User: How can a nanobody grip a surface that mixes charged helix side chains, small hydrophobic patches and a strand whose backbone offers hydrogen bonds? The target is an ABM domain-containing protein from Marinoscillum.

Target: MTNQNIKEVVVYTLNEKVDPANAFAFVREILAGYHGVVSIETEQMLNDPLTYMDIIVWENAKQAQEAQQNFEKHPRASEFGHYFKETKFFAHFQPLQSN

Starting nanobody: EVQLVESGGGLVQAGGSLRLSCAASGSISSYELMGWYRQAPGKQRVVVASITGDGSTRYSNSVKGRFTISRDNAKNTVYLQMNSLKPEDTAVYYCWLLMRSSRFYWGQGTQVTVSS

The predicted pose of the binder on its target:
């Protein structure tokens, strides 16, 4: 079986009074606890200072899906609402077949 | 490539202290975030402490006030001072590092056992 890296794209808004650096650190701390995360990059939405996009690379789809399914059970899941107001988009993407 | 090696685990009585070390080897030009997570048998992994390159620290509520994370930049080493240890702190502790290139690295873990 071929394991392909999977990209996870999350677009979200932060609560207005939160220091963005703390929210970004929180996400990275959560990810560090999941097996199979490879990398994360964070970008700010043009012309909306509270909206961000994370692009997360996972080793394979199984690990990405397990993290998604287990997030609400994470010991620190209760801290999520302190940092984040809304998730606008969430999806897992696979590579296109290249030629 | 970065390799992380943990040390300092062991058996300790409740109320005691341990200091964990995590030495980074290989080429590290910069990092964004380093930290420790733990996993007890049958439990989910949870990050307990993290430290940024500029020295800002963060802790989970379960360890705040009892654990202290620090870094020695000259040695590329991260420490976790664990005080007032409780049986629920029993777990394998792993260090991790996020490079500014956005890539994560993990160590092999060190066992901490706190007896009542």
């Amino acid at each position: 079986m071929t394991n392909q890296n999977i990209k996870e794209v999350v677009v979200y808004t932060l609560n207005e009074k939160v220091d963005p650096a703390n929210a970004f650190a929180f996400v990275r701390e959560i990810l560090a606890g999941y097996h199979g995360v490879v990398s994360i990059e964070t970008e700010q939405m043009l012309n909306d200072p509270l909206t961000y996009m994370d692009i997360i690379v996972w080793e394979n789809a199984k690990q990405a899906q397990e993290a998604q399914q287990n997030f609400e059970k994470h010991p620190r899941a209760s801290e999520f609402g302190h940092y984040f107001k809304e998730t606008k988009f969430f999806a897992h993407f696979q590579p296109l077949q290249s030629n | 490539e970065v390799q992380l090696v943990e040390s300092g685990g062991g058996l300790v009585q409740a109320g005691g202290s341990l200091r964990l070390s995590c030495a980074a080897s290989g080429s590290i030009s910069s990092y964004e975030l380093m930290g420790w997570y733990r996993q007890a048998p049958g439990k989910q992994r949870v990050v307990v402490a993290s430290i940024t390159g500029d020295g800002s620290t963060r802790y989970s509520n379960s360890v705040k006030g009892r654990f202290t994370i620090s870094r020695d930049n000259a040695k590329n080493t991260v420490y976790l001072q664990m005080n007032s240890l409780k049986p629920e702190d029993t777990a394998v502790y792993y260090c991790w590092l996020l490079m500014r290139s956005s890539r994560f690295y993990w160590g092999q873990g060190t066992q901490v056992t706190v007896s009542s």

Expert: It has to match polar groups while fitting the shape around them. Every structure here, and every gain, loss or lack of change, is computed rather than measured. Numbering runs sequentially along each chain, without an antibody scheme.

At the start, binder E32 and R58 form salt bridges with target R28 and E29, respectively. The CDR3 loop pairs with the backbone of target V38 and I40, while framework residues lie against target G33, H35 and P75.

User: What does S50Y/R58N/R103I do to the starting design?

Expert: In CDR2, S50 hydrogen-bonds to target E29, and R58 supplements its salt bridge with contacts to target A25 and Y83. In CDR3, R103 grazes target V38 and S39. Predicted affinity falls steeply, and no reliable pose emerges. Losing two partners of E29 is a plausible cause.

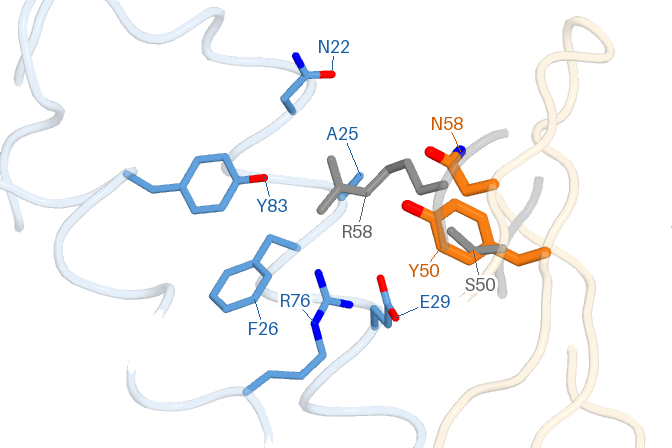
R58N and S50Y near target A25, E29 and Y83, with old side chains gray, new ones orange and target residues blue. Throughout, dashed lines are the polar contacts of just the one model drawn; the text counts only contacts that most of the models share.

User: And S102G?

Expert: S102, in CDR3, hydrogen-bonds to the backbone of target I40 through both its backbone and its side chain. The replacement is predicted to stabilize the complex, making this variant the running best. Glycine keeps the backbone bond, and binder F104 gains contact with target L31. Removing the side chain may let the loop settle more snugly.

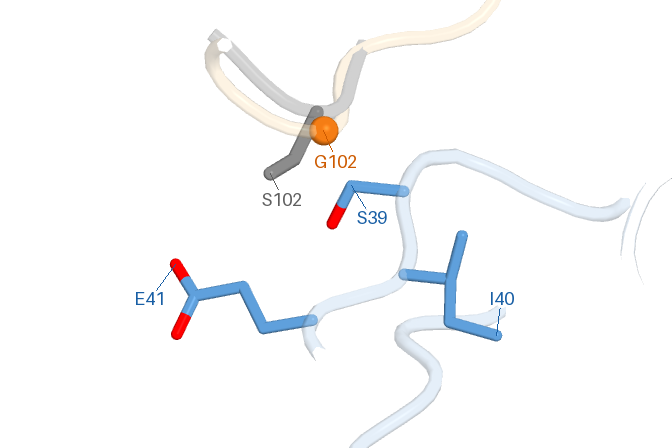
S102G beside target S39, I40 and E41.

User: Building on that, what about R58K/G102A/R103N?

Expert: Binder R58 pairs with target E29, G102 bonds to target I40, and R103 now rests on target V38. Predicted affinity is much lower, with no dependable pose. Lysine keeps the charge but may miss arginine's spread of hydrogen bonds, though either other replacement could be responsible.

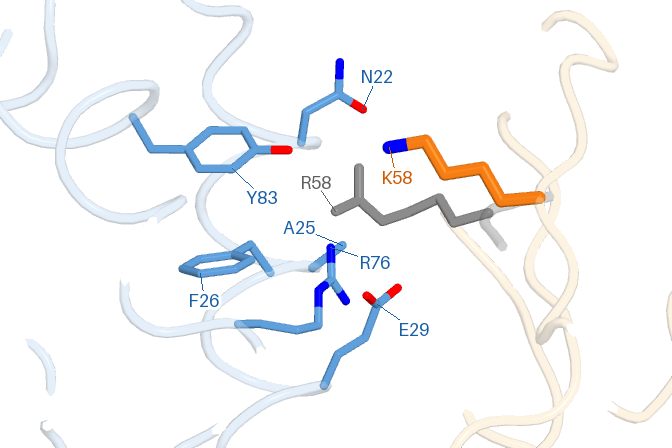
R58K near target N22, E29 and Y83.

User: How does Y31F/M34I compare?

Expert: Neither CDR1 residue touches the target consistently. Predicted affinity is about unchanged, so the running best stays. The new side chains make no steady contact either, which may explain the tolerance.

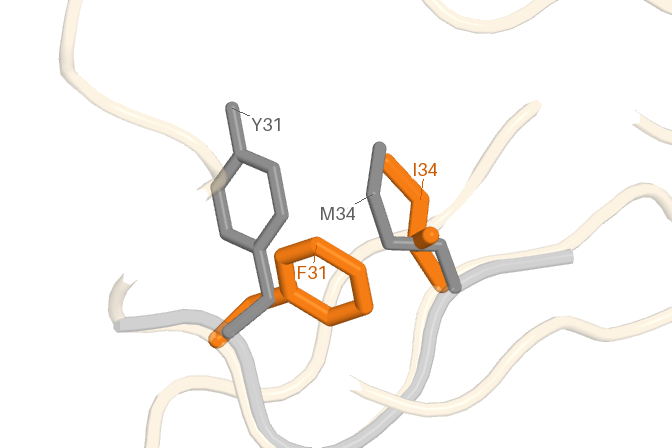
Y31F and M34I, with no target residue near enough to draw.

User: What happens with G102S/F104L?

Expert: Binder G102 bonds to target I40, while F104 lays its ring against target L31, A32 and V37 through I40 and makes a backbone bond to V38. The pair is predicted to destabilize the complex greatly, leaving its arrangement uncertain. Since the starting design accommodates serine, suspicion falls on leucine, which lacks the ring's broad, flat face.

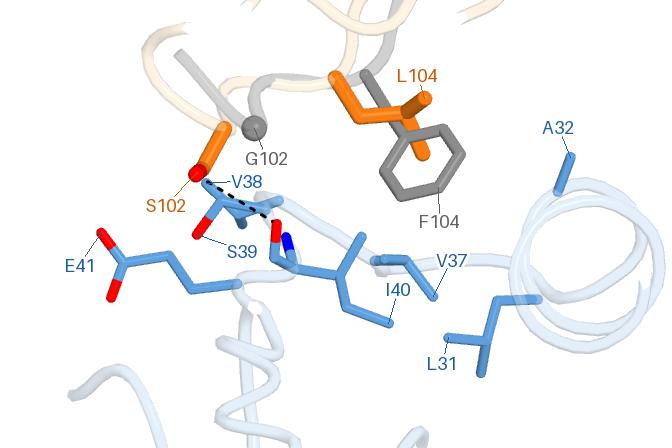
F104L and G102S beside target L31, A32, V38 and I40.

User: And G102Y alone?

Expert: Glycine meets target I40 through its backbone only. With tyrosine, predicted affinity falls sharply and no trustworthy pose remains. A bulky ring probably cannot fit where the two backbones approach so closely.

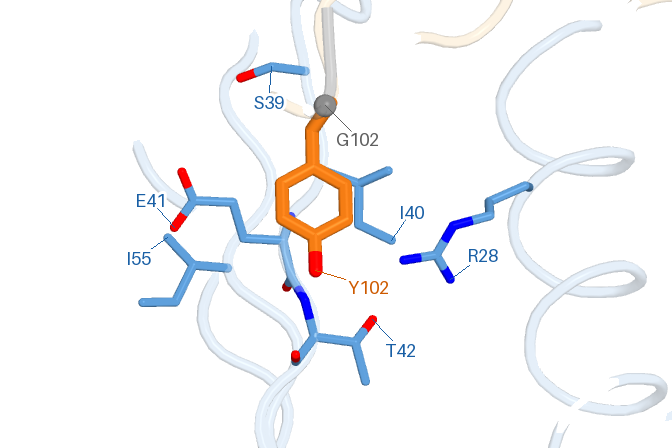
G102Y laid onto the earlier pose, near target R28, I40 and I55.

User: What of R58Y/G102K/F104W?

Expert: The original residues supply the salt bridge to target E29, the bond to target I40 and the packing around target V38. Predicted affinity is far lower, and the new contacts cannot be assigned. Lost charge at binder position 58 and crowding along the strand could both contribute.

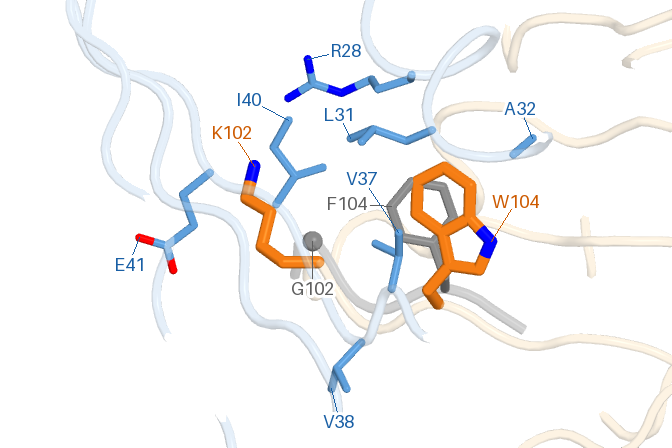
F104W and G102K near target R28, L31, V38 and I40.

User: Suppose those positions become R58M/G102S/F104V.

Expert: The same contacts with target E29, I40 and V38 are involved. This variant is predicted to destabilize the complex severely and has no convincing pose. Methionine cannot form a salt bridge, and valine probably covers too little of the hydrophobic patch.

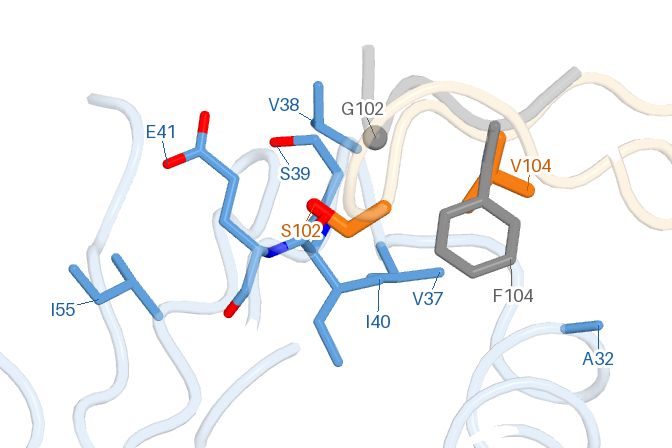
F104V and G102S overlaid on the earlier pose, by target A32, V38 and I40.

User: How does L33I/S50R/S101V fare?

Expert: L33, in CDR1, brushes target A25, R28 and E29. Binder S50 bonds to E29, and S101, in CDR3, skims target E41. Predicted affinity falls a long way, without a clear pose. Arginine complements glutamate in charge but may be too long for serine's space.

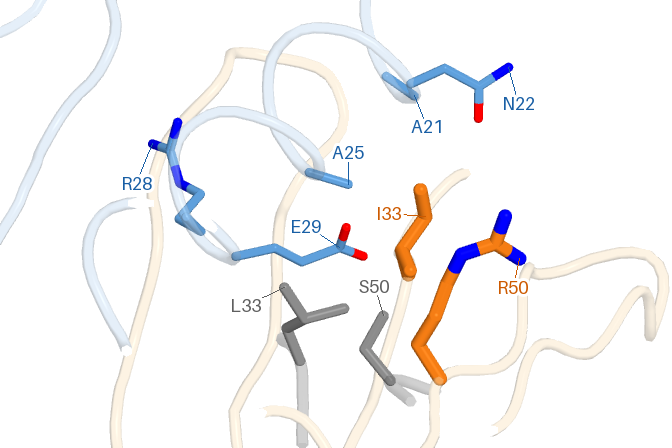
S50R and L33I near target A25, R28 and E29.

User: And T52S/D54G?

Expert: Both are CDR2 positions without lasting target contact. Predicted affinity stays roughly level, and the variant is not kept. The new residues also stay off the target. Binder R45 gains a backbone hydrogen bond with target H74, to no evident benefit.

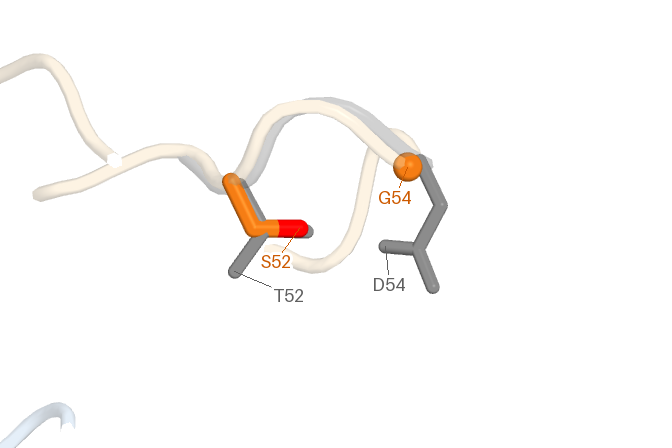
T52S and D54G, with no target residue within drawing range.

User: What does L98Q/S101V/F104L do?

Expert: In CDR3, L98 lies against target R28 and I40, S101 grazes target E41, and F104 covers the patch around target V38. Predicted affinity is much lower, and the pose is unresolved. A polar glutamine and a missing ring would plausibly erode the hydrophobic packing around I40.

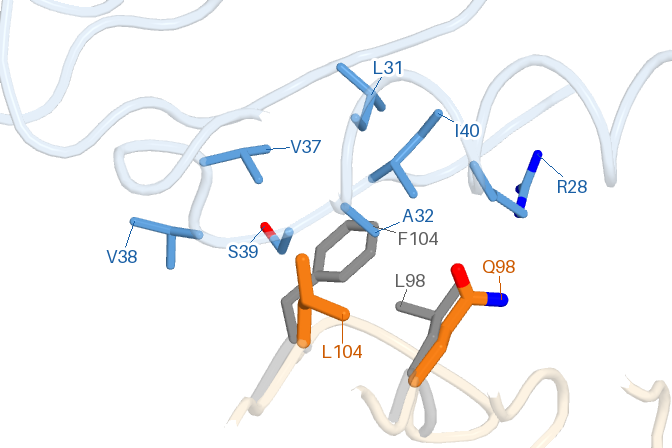
F104L and L98Q placed on the earlier pose, near target R28, V38 and I40.

User: What about S30N/D54G/R100E?

Expert: These sit in CDR1, CDR2 and CDR3, respectively, and none steadily touches the target. Predicted affinity rises, and all three join S102G in the running best. They still make no steady contact. Elsewhere, binder Q44 gains a hydrogen bond to the backbone of target K73, while binder R45 loses one to target H35. That trade does not clearly explain the gain, and no single replacement can be credited.

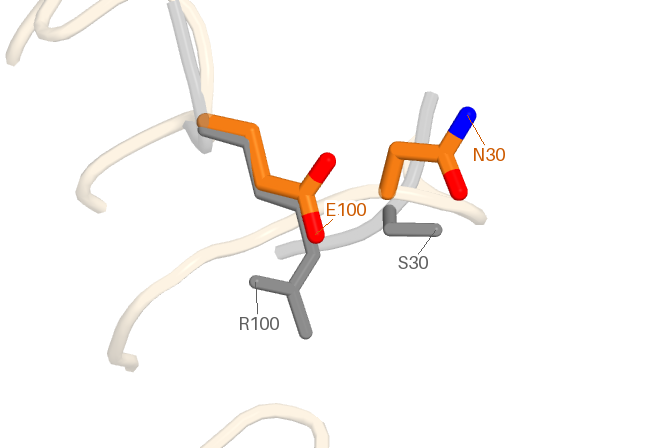
S30N and R100E, with no target residue close enough to show.

User: From there, R58K/S101G/G102A?

Expert: Binder R58 pairs with target E29, S101 lightly meets target E41, and G102 bonds to target I40. The combination is predicted to destabilize the complex strongly, with no reliable pose. It shares R58K/G102A with an earlier variant, casting suspicion on that pair without separating the two.

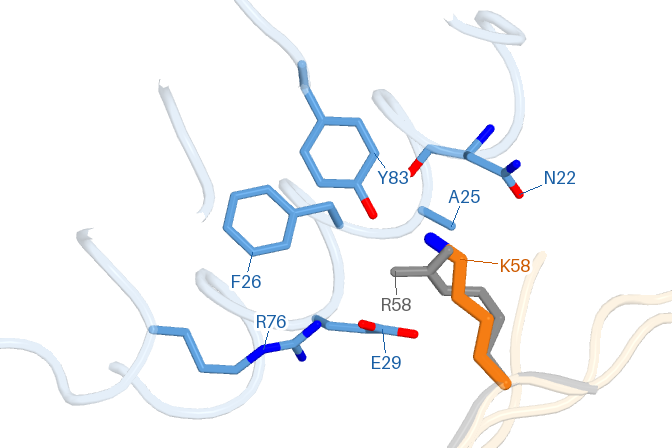
R58K superimposed on the earlier pose, near target A25, E29 and Y83.

User: And S50K/L98D?

Expert: Binder S50 bonds to target E29, and L98 contacts target R28 and I40. Predicted affinity falls heavily, and the binder cannot be placed with confidence. Each new charge has an opposite charge nearby, but fitting lysine and burying aspartate may cost more than pairing repays.

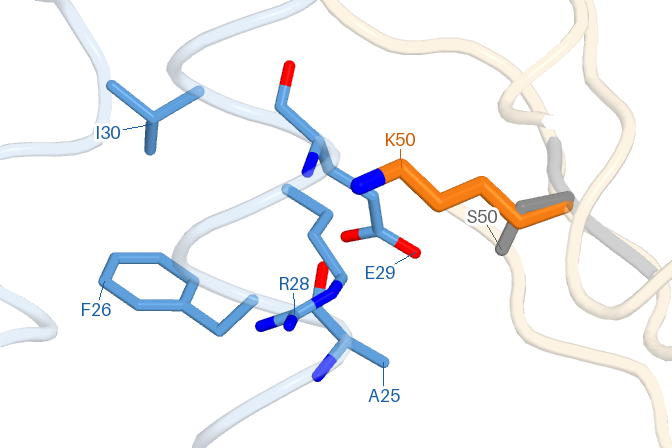
S50K laid onto the earlier pose, beside target A25, R28 and E29.

User: How about M34I/T52S?

Expert: Neither binder residue has a steady target partner. Predicted affinity is higher, so both replacements enter the running best. They remain out of contact, but neighboring binder L33 now packs against target A25, perhaps through a subtle loop shift. Each appears earlier in a neutral variant, so the benefit may depend on context.

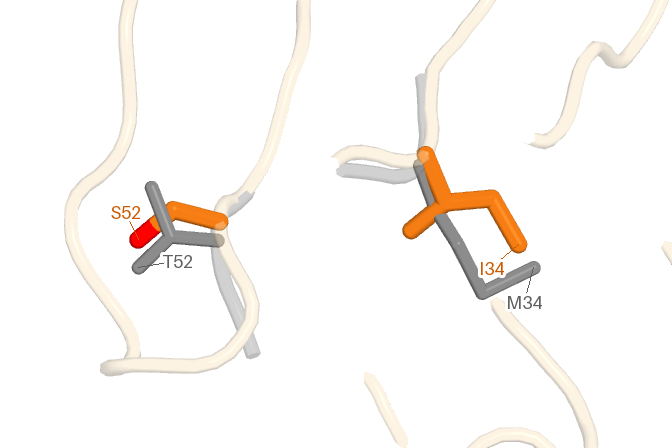
M34I and T52S, with no target residue near enough to appear.

User: What does S50K do by itself?

Expert: Serine touches target E29 and hydrogen-bonds to it. Lysine is predicted to destabilize the complex greatly. It does form a salt bridge with E29, and binder Y37 gains a bond to that residue's backbone. However, Y37 loses its bond to target H35, and binder E32 and L33 lose their packing against target R28 and A25. The long side chain probably pushes the surfaces out of register, consistent with the tyrosine and arginine variants here.

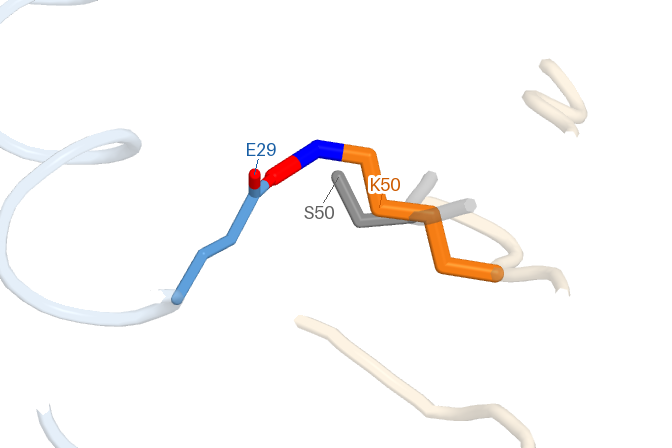
S50K beside target E29.

User: And L33K/W96S/F104Y?

Expert: Binder L33 rests on target A25, W96 in CDR3 on target E29 and A32, and F104 on the patch around target V38. Predicted affinity is far lower, with no credible pose. Serine likely leaves a cavity where tryptophan sits, while the other replacements bring polar groups into packed surfaces.

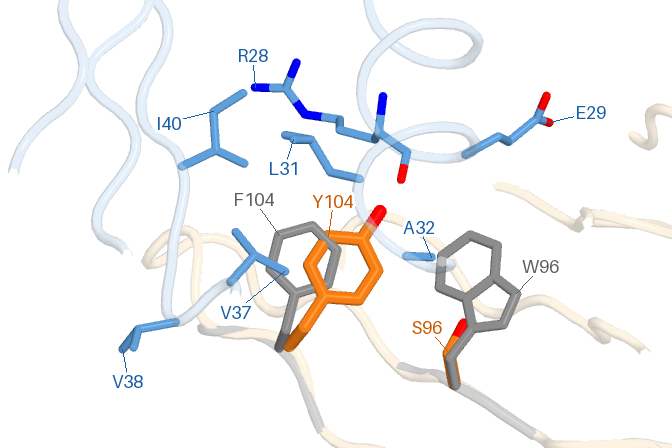
F104Y and W96S overlaid on the earlier pose, near target E29, A32 and V38.

User: What happens with R58L/R103W?

Expert: Binder R58 now hydrogen-bonds to target N22 and Y83, touches A25 and pairs with E29, despite the nearby positive charge of target R76. Binder R103 leans on target V38. Predicted affinity falls sharply, leaving the contacts undefined. Leucine cannot reproduce arginine's polar network, a likely cost, although tryptophan's bulk may also matter.

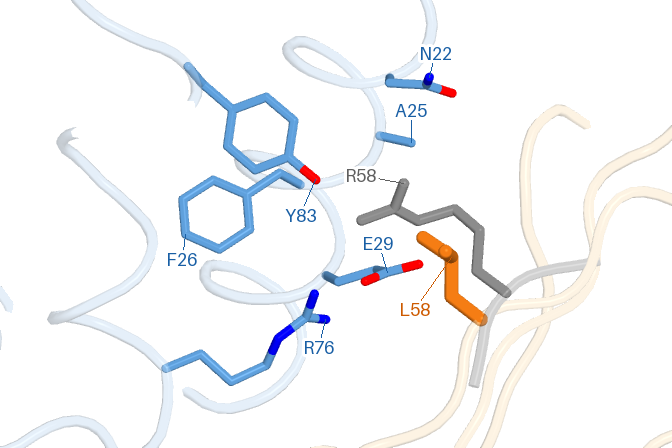
R58L near target N22, E29, R76 and Y83.

User: Which design is best overall, and what does this target want?

Expert: The best carries S30N/M34I/T52S/D54G/R100E/S102G. Its predicted affinity is much higher than the starting design's, and its modelled interface is moderately confident.

Final nanobody: EVQLVESGGGLVQAGGSLRLSCAASGSISNYELIGWYRQAPGKQRVVVASISGGGSTRYSNSVKGRFTISRDNAKNTVYLQMNSLKPEDTAVYYCWLLMESGRFYWGQGTQVTVSS

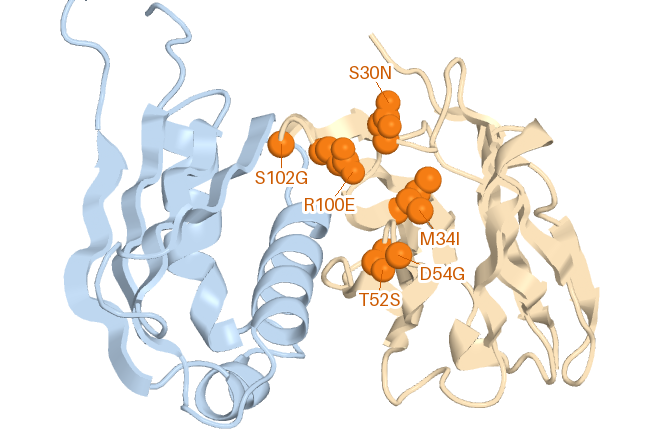
The final complex, with the target pale blue, the binder pale orange and side chains that differ from the start as orange spheres.

The predictions favor small residues at two binder positions: glycine at 102, pairing with the backbone of target I40, and serine at 50, bonding to target E29. Single replacements support both. They also favor keeping arginine at 58 for the polar network around E29, and binder W96, L98 and F104 for hydrophobic packing across helix and strand, though that evidence comes only from combined replacements. Binder E32 supplies a salt bridge to target R28, and framework Y37, Q44 through V47 and W106 extend the interface, but none of these is varied.

Beyond S102G, the predicted gains come from loop positions outside direct contact. The changes to avoid appear to be bulk at binder positions 50 and 102, smaller or more polar residues in the hydrophobic patch, and a new salt bridge that comes at the expense of the surrounding fit.